The target is a DUF7352 domain-containing protein from Rhodococcus, possibly a single domain of the full protein. Its site spans strands and neighbouring loops, mixing charged and hydrophobic side chains. The binder is a nanobody, numbered sequentially along its chain. All structures and binding effects here are computed, not measured.

Target sequence: MHGPAAPVPAIHTSDYGIGDRAVRTRTIHRVNFEITDTVTVDLPTGARLLHVAPCRQHPDRRIDLWYECRVGVPARPHTLHVEGTGHPIVDDALYVGTVVASNGLVWHVYLDARLAQEVVLP

Starting nanobody: EVQLQESGGGLVQAGGSLRLSCAASGSISDFSWAGWYRQAPGKQREVVAVILSSGSTNYVDSVKGRFTISRDNAKNTVYLQMNSLKPEDTAVYYCNVFRGGYSSSEEWGKGTLVTVSS

Predicted complex (target, then binder):
């Protein structure tokens, strides 16, 4: 049994009805996707986006995105936009993160705003 | 299978310009990337510029503002306009197309030499 970790809220044992046992209702997952200007990824409703980085297996072609979500929540498609520095971005897009790929190219990841209310940005 | 053939390389003085062309033997419209890479003597091959299927472009910092990548899907051709050339740009330039996704594939050209003299 591990104690609570910051910055997450402290876990109160009374909140879960179980005295000295921590309840674990959230998980962290990774989705990976090809670097292209428009890409669809499946994310659970309410997912909290954490970080983007070059995919370890294909660090110049693909991006990893980590997210936190509640256990058992179904995934649904979300649209991401990937743009190079200086390239125009979609007006209704919300910033997710920037990746410096292993080949030296810099990519900026944006979430299509139509689904932003269901997803928490980093 | 698509075959790529580069042309337009040669010897040019610093400050000059060259236009490289990469002709594909078939359609490249469904490739997610097209790009130009270069390899200088004794160095690893490095990306220079990429163009995505939508026309979005990206460049390494050392060529940004000087080089322009473009593509003409009707002609199955990718271009690299190189302006304000420097001796550091001397390399063999390779064209590349990449299709990612479920069944990824990648094709490379044979390369064209660009020599920039001071």
């Amino acid at each position: 049994m591990h104690g609570p970790a910051a910055p997450v809220p402290a876990i109160h044992t009374s909140d879960y009805g179980i005295g000295d046992r921590a309840v674990r209702t959230r998980t962290i997952h990774r989705v990976n996707f090809e670097i292209t200007d428009t890409v669809t990824v499946d994310l659970p409703t309410g997912a909290r986006l954490l970080h983007v980085a070059p995919c370890r297996q294909h660090p110049d072609r693909r991006i990893d995105l980590w997210y936190e979500c509640r256990v058992g929540v179904p995934a649904r498609p979300h649209t991401l936009h990937v743009e190079g520095t200086g390239h125009p971005i979609v007006d209704d897009a919300l910033y997710v993160g920037t990746v410096v790929a292993s080949n030296g190219l810099v990519w900026h990841v944006y979430l299509d705003a139509r689904l932003a209310q269901e997803v928490v940005l980093p | 299978e698509v075959q790529l053939q580069e042309s337009g390389g040669g010897l040019v003085q610093a400050g000059g310009s060259l236009r490289l062309s990469c002709a594909a033997s078939g359609s490249i419209s469904d490739f997610s990337w097209a790009g130009w890479y270069r390899q200088a003597p004794g160095k690893q091959r490095e990306v220079v510029a990429v163009i995505l299927s939508s026309g979005s472009t990206n460049y390494v910092d050392s060529v940004k503002g000087r080089f322009t990548i473009s593509r003409d899907n009707a002609k199955n051709t990718v271009y690299l306009q190189m302006n304000s050339l420097k001796p550091e740009d001397t390399a063999v330039y390779y064209c590349n197309v990449f299709r990612g996704g479920y069944s990824s594939s990648e094709e490379w050209g044979k390369g064209t030499l660009v020599t920039v003299s001071s």

At the start, the binder's CDR2 lies against target Asp37, Glu83, His87 and the hydrophobic pair Leu105 and Trp107. CDR1 and CDR3 reach target Glu34 and Arg61.

Trial 1 makes S54Q in CDR2. Per the model, it probably boosts affinity greatly. Binder Ser54 hydrogen-bonds to target Asp37; Gln54 holds Asp37 through its backbone and reaches Thr38 with its longer side chain. Binder Ser53 and Gly55 also gain backbone bonds to Asp37, suggesting a better-seated loop, although Gly101 loses its bond to target Glu34. This design becomes the incumbent.

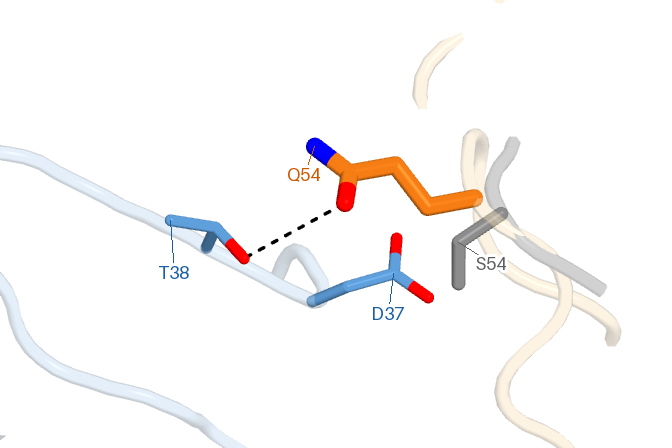
S54Q beside target Asp37 and Thr38, with the old side chain gray, the new one orange and target residues blue. Here and below, any dashes link polar atoms that lie close in one sampled model; a bond that most other predictions lack is treated as absent in the text.

Trial 2 combines L52A and N58G in CDR2. The predicted effect is much weaker binding, and no reliable complex emerges. Binder Leu52 and Asn58 both rest on target Trp107 in the incumbent, and Asn58 bonds to the Val106 backbone. Trimming both plausibly leaves this hydrophobic patch poorly covered.

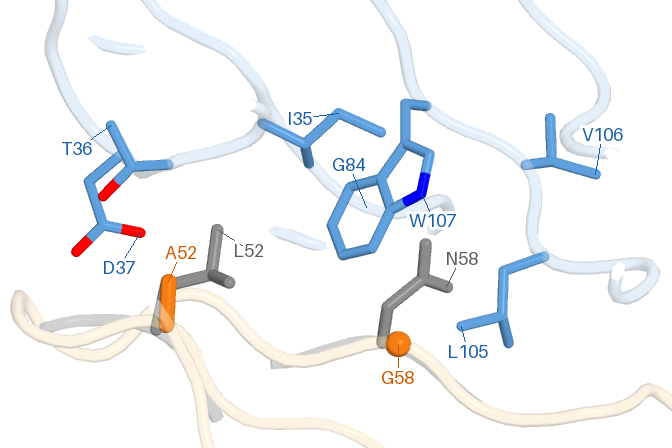
L52A and N58G near target Thr36, Asp37, Val106 and Trp107.

Trial 3, S32Q in CDR1 with G100S in CDR3, is predicted to be binding-neutral. Binder position 32 trades its hydrogen bond to target Glu34 for contact with Thr36, while Ser100 bonds to Glu34, which glycine only grazed. The exchanges may cancel, and the incumbent stays.

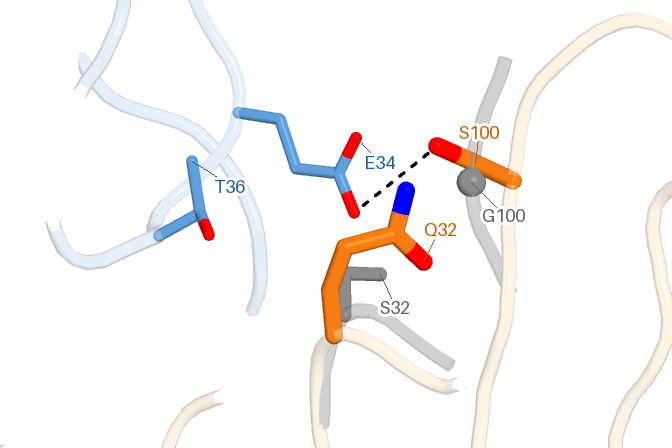
S32Q and G100S with target Glu34 and Thr36.

Trial 4 introduces Q54Y, N96I, F98D and G101Y, which the model suggests lower affinity. The nanobody docks differently. Binder Tyr54 leaves target Asp37 for Gln117, and Asp98 forms salt bridges with target Arg26 and Arg70, whereas Phe98 lay against Arg61. The new pairings apparently fail to replace the original interface.

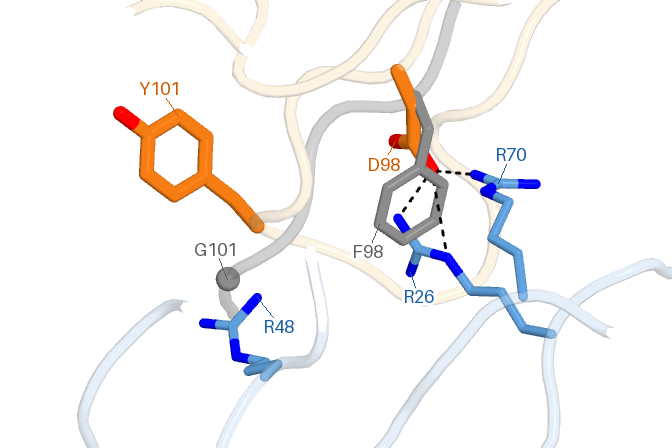
F98D and G101Y near target Arg26, Arg48 and Arg70, with the old binder laid onto the new pose.

Trial 5 pairs N58G with E106I. Binding is expected to become far weaker, with no dependable placement of the nanobody. The mutations remove the binder's Asn58 side chain from target Leu105 and Trp107 and the charge that pairs its Glu106 with target Arg61. Either loss could be responsible.

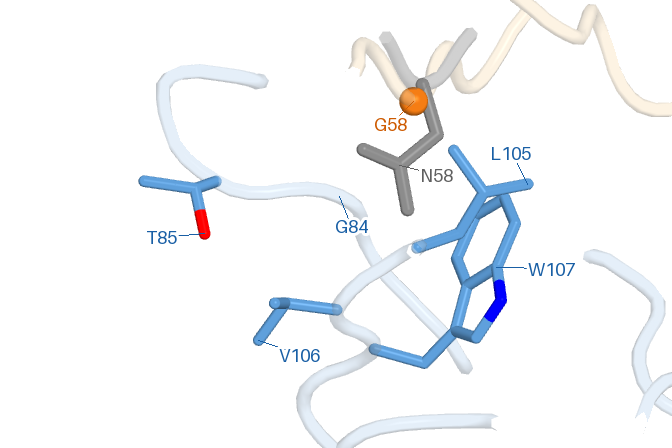
N58G beside target Gly84, Leu105, Val106 and Trp107.

Trial 6, comprising G55N, S56R, N58R and G100N, is a large predicted loss for binding, and its binding mode is unresolved. In the incumbent, the binder's small Ser56 sits among target Asp37, Glu83 and His87. Arginine might complement those acids, but bulky side chains at both 56 and 58 may crowd CDR2.

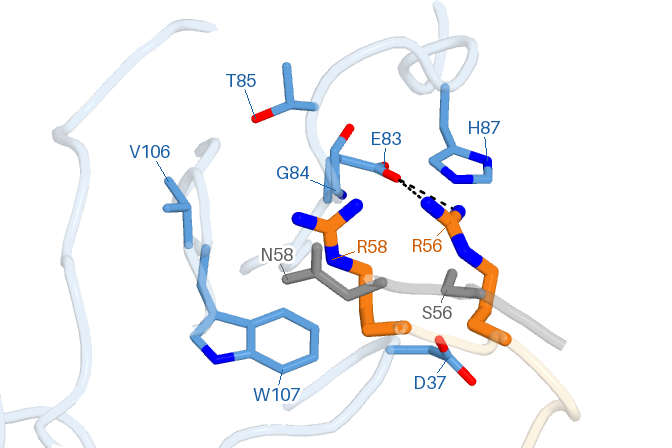
S56R and N58R near target Asp37, Glu83, His87 and Trp107.

Trial 7 makes Q54D and F98S. Per the model, affinity probably falls sharply, and no trustworthy arrangement is found. Binder Asp54 would put a negative charge beside target Asp37, while Ser98 gives up the ring that covered target Arg61. Repulsion and lost packing may both contribute.

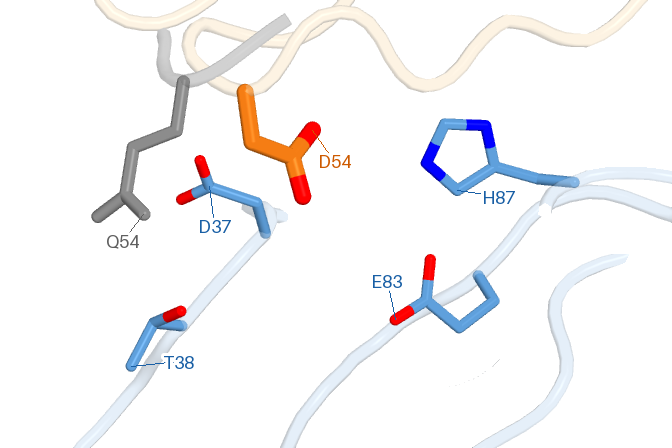
Q54D with target Asp37, Thr38, Glu83 and His87.

Trial 8 combines L52N with N96S. The computed effect is much weaker binding, with the nanobody's position left uncertain. Binder Asn96 only brushes target Arg61, whereas Leu52 lies against Thr36, Asp37 and Trp107. A polar amide in place of that leucine is the likelier cause, though it is not tested alone.

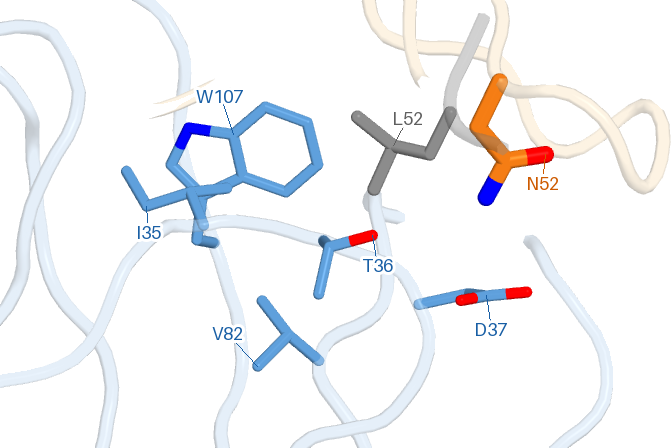
L52N near target Ile35, Thr36, Asp37 and Trp107.

Trial 9, S56Q alone, is a predicted loss for binding. Binder Gln56 keeps serine's hydrogen bonds to target Glu83 and His87 and adds one to the Gly84 backbone. However, the side-chain bond to target Asp37 disappears, and binder Asn58 loses contact with Gly84. The shorter serine seems to fit this polar niche better.

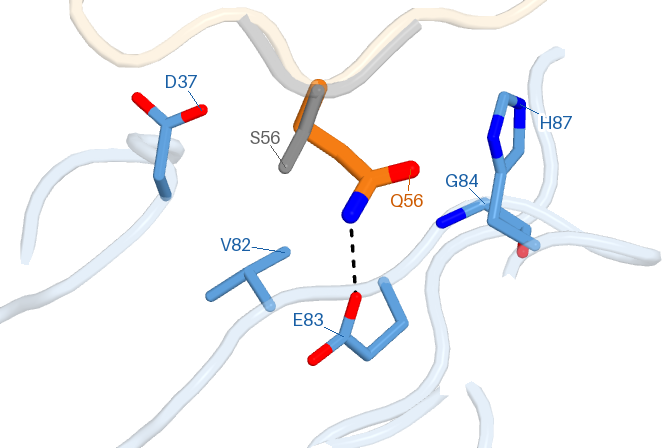
S56Q among target Asp37, Glu83, Gly84 and His87.

Trial 10 makes S32Y, which in the model probably does not alter affinity. Binder Tyr32 gives up serine's hydrogen bond to target Glu34, instead lying against Glu34 and Thr36 and bonding to Thr36 through its backbone. The position appears to accept a ring without benefiting, so the incumbent remains.

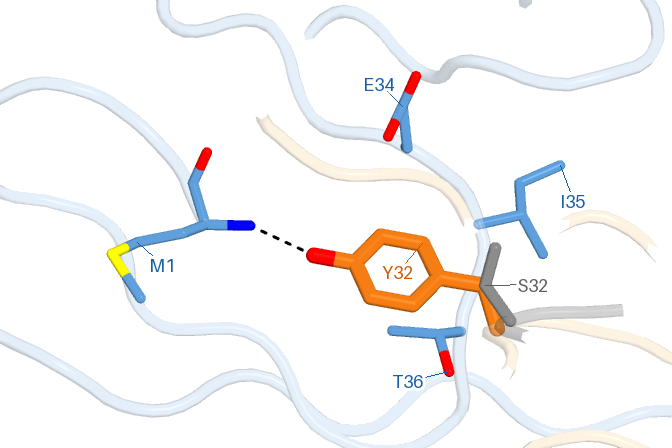
S32Y beside target Glu34, Ile35 and Thr36.

Trial 11 makes F98I in CDR3, and binding is expected to be neither stronger nor weaker. Binder Ile98 leans on target Arg61 as phenylalanine did, suggesting that nonpolar bulk suffices without aromaticity. The mutation is not kept.

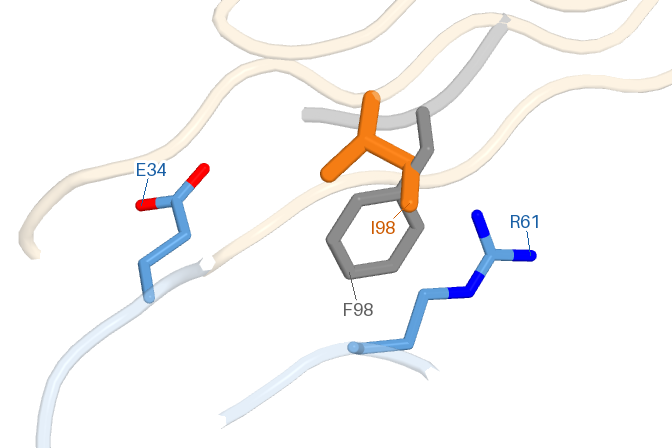
F98I with target Glu34 and Arg61.

Trial 12, comprising S32N, W33K, S56N and T57V, is a large predicted loss for binding. Binder Lys33 forms a salt bridge with target Glu34 but abandons tryptophan's packing against Ile35, Arg61, Leu105 and Trp107. Binder Asn56 and Gly55 no longer bond to target Asp37. A loosened CDR2 may outweigh the new charge pair.

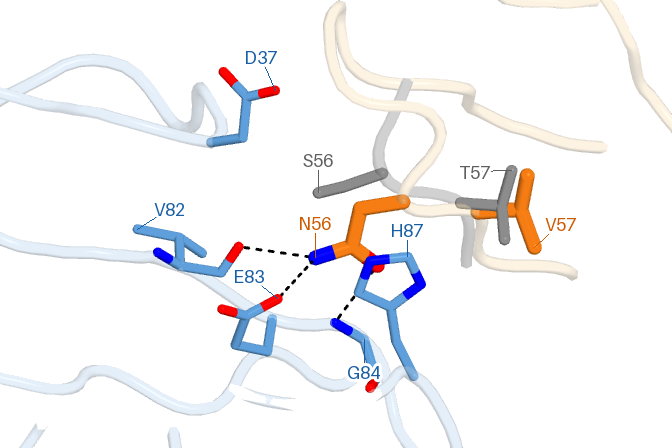
S56N and T57V near target Asp37, Glu83, Gly84 and His87.

Trial 13 pairs W33Q with N58D. Per the model, this probably boosts affinity. Binder Gln33 also gives up tryptophan's hydrophobic contacts, but hydrogen-bonds to target Arg61 and the Ile35 backbone, and binder Asn96 now bonds to Arg61 too. Binder Asp58, similar in shape to asparagine, retains contact with target Leu105, Val106 and Trp107. The polar network around Arg61 may explain the gain, although neither mutation is isolated. Both enter the incumbent.

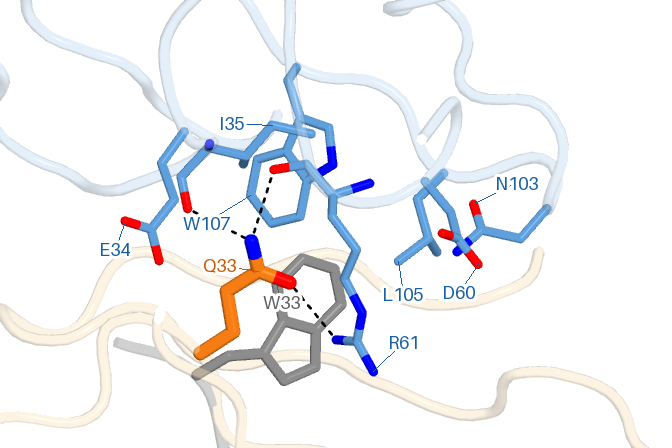
W33Q among target Ile35, Arg61, Leu105 and Trp107.

Trial 14 introduces G55V, T57S, D58P and R99P. The predicted effect is far weaker binding, and the model cannot settle on a complex. In the incumbent, binder Gly55, Thr57 and Asp58 bond to target Asp37, His87 and Val106, respectively. Proline lacks a backbone NH and restricts chain geometry, so it could disrupt this stretch.

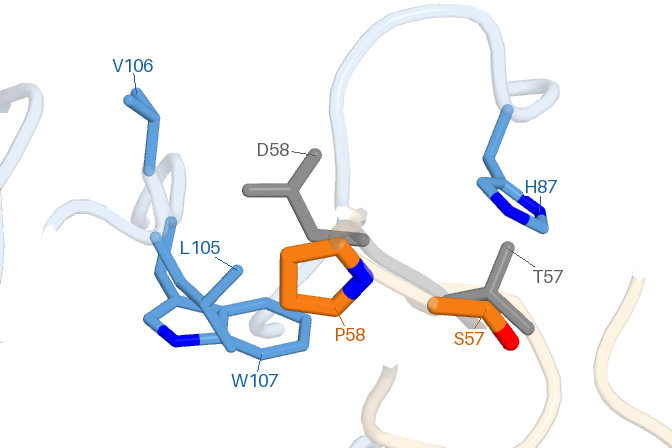
T57S and D58P near target His87, Leu105, Val106 and Trp107, with the variant laid onto the earlier design's pose.

Trial 15, G100D with E106R in CDR3, is a large predicted loss for binding. Binder Asp100 brings a negative charge close to target Glu34, where glycine offered a backbone hydrogen bond. Binder Arg106 loses the salt bridge to target Arg61, and the nanobody shifts. Both mutations plausibly work against the local charges.

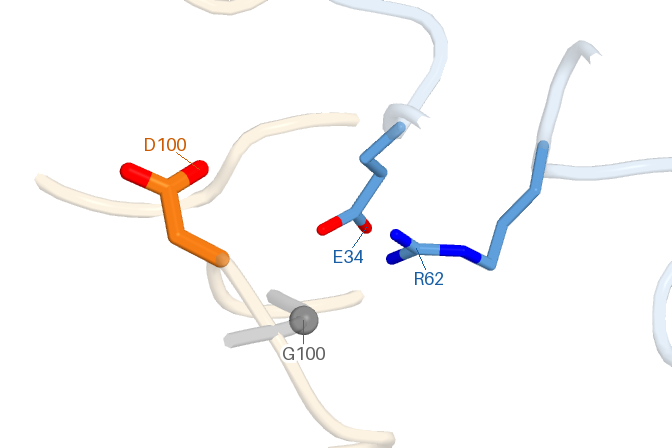
G100D beside target Glu34 and Arg62.

Trial 16 makes S32H, G55K, F98Y and S103G, which the model indicates raise affinity. Binder Tyr98 preserves phenylalanine's packing on target Glu34 and Arg61 and adds a hydrogen bond to Glu34. Binder His32 trades serine's bond to Glu34 for a backbone bond to target Thr36. Binder Lys55 keeps the backbone bond to target Asp37, while position 103 stays out of steady contact. No mutation can be credited individually, and all are retained.

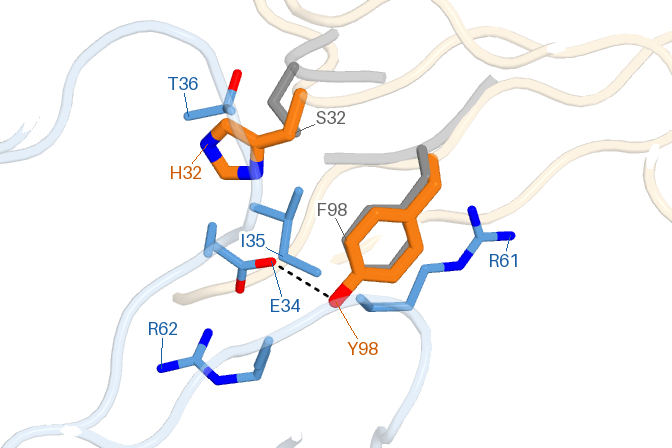
S32H and F98Y with target Glu34, Thr36 and Arg61.

This design is the best overall, with a confidently modelled interface and much stronger predicted binding than the start. It carries S32H, W33Q, S54Q, G55K, N58D, F98Y and S103G.

Final nanobody: EVQLQESGGGLVQAGGSLRLSCAASGSISDFHQAGWYRQAPGKQREVVAVILSQKSTDYVDSVKGRFTISRDNAKNTVYLQMNSLKPEDTAVYYCNVYRGGYGSSEEWGKGTLVTVSS

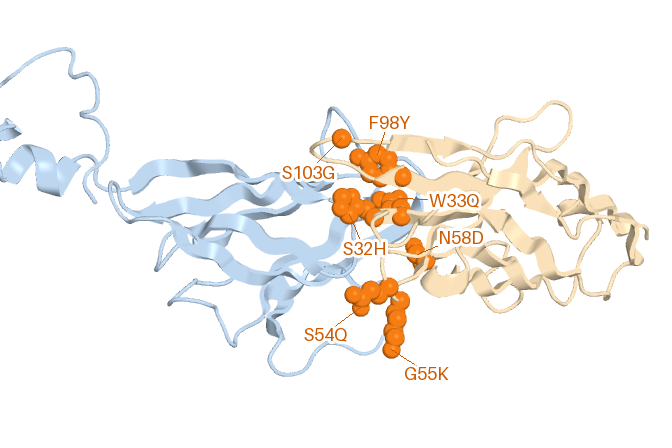
The final complex, with the target pale blue, the binder pale orange and side chains that differ from the start as orange spheres.

The predictions favor a CDR2 whose backbone bonds to target Asp37, with glutamine at binder position 54 and a small serine at 56. These preferences have the clearest support, coming from single mutations. Target Leu105 and Trp107 appear best covered by the binder's hydrophobic Val47, Val50 and Leu52, with asparagine or aspartate at 58 bonding to the target's Val106 backbone. Around target Arg61 and Glu34, the favored binder has Gln33 for hydrogen bonding, Glu106 for charge pairing and a bulky, uncharged residue at 98, while position 32 is permissive.

The predictions disfavor lengthening binder Ser56 to glutamine. On evidence from combined mutations, they also argue against acids near target Glu34 or Asp37, a small or polar residue at binder position 52, glycine, proline or arginine at 58, and removing the negative charge facing target Arg61.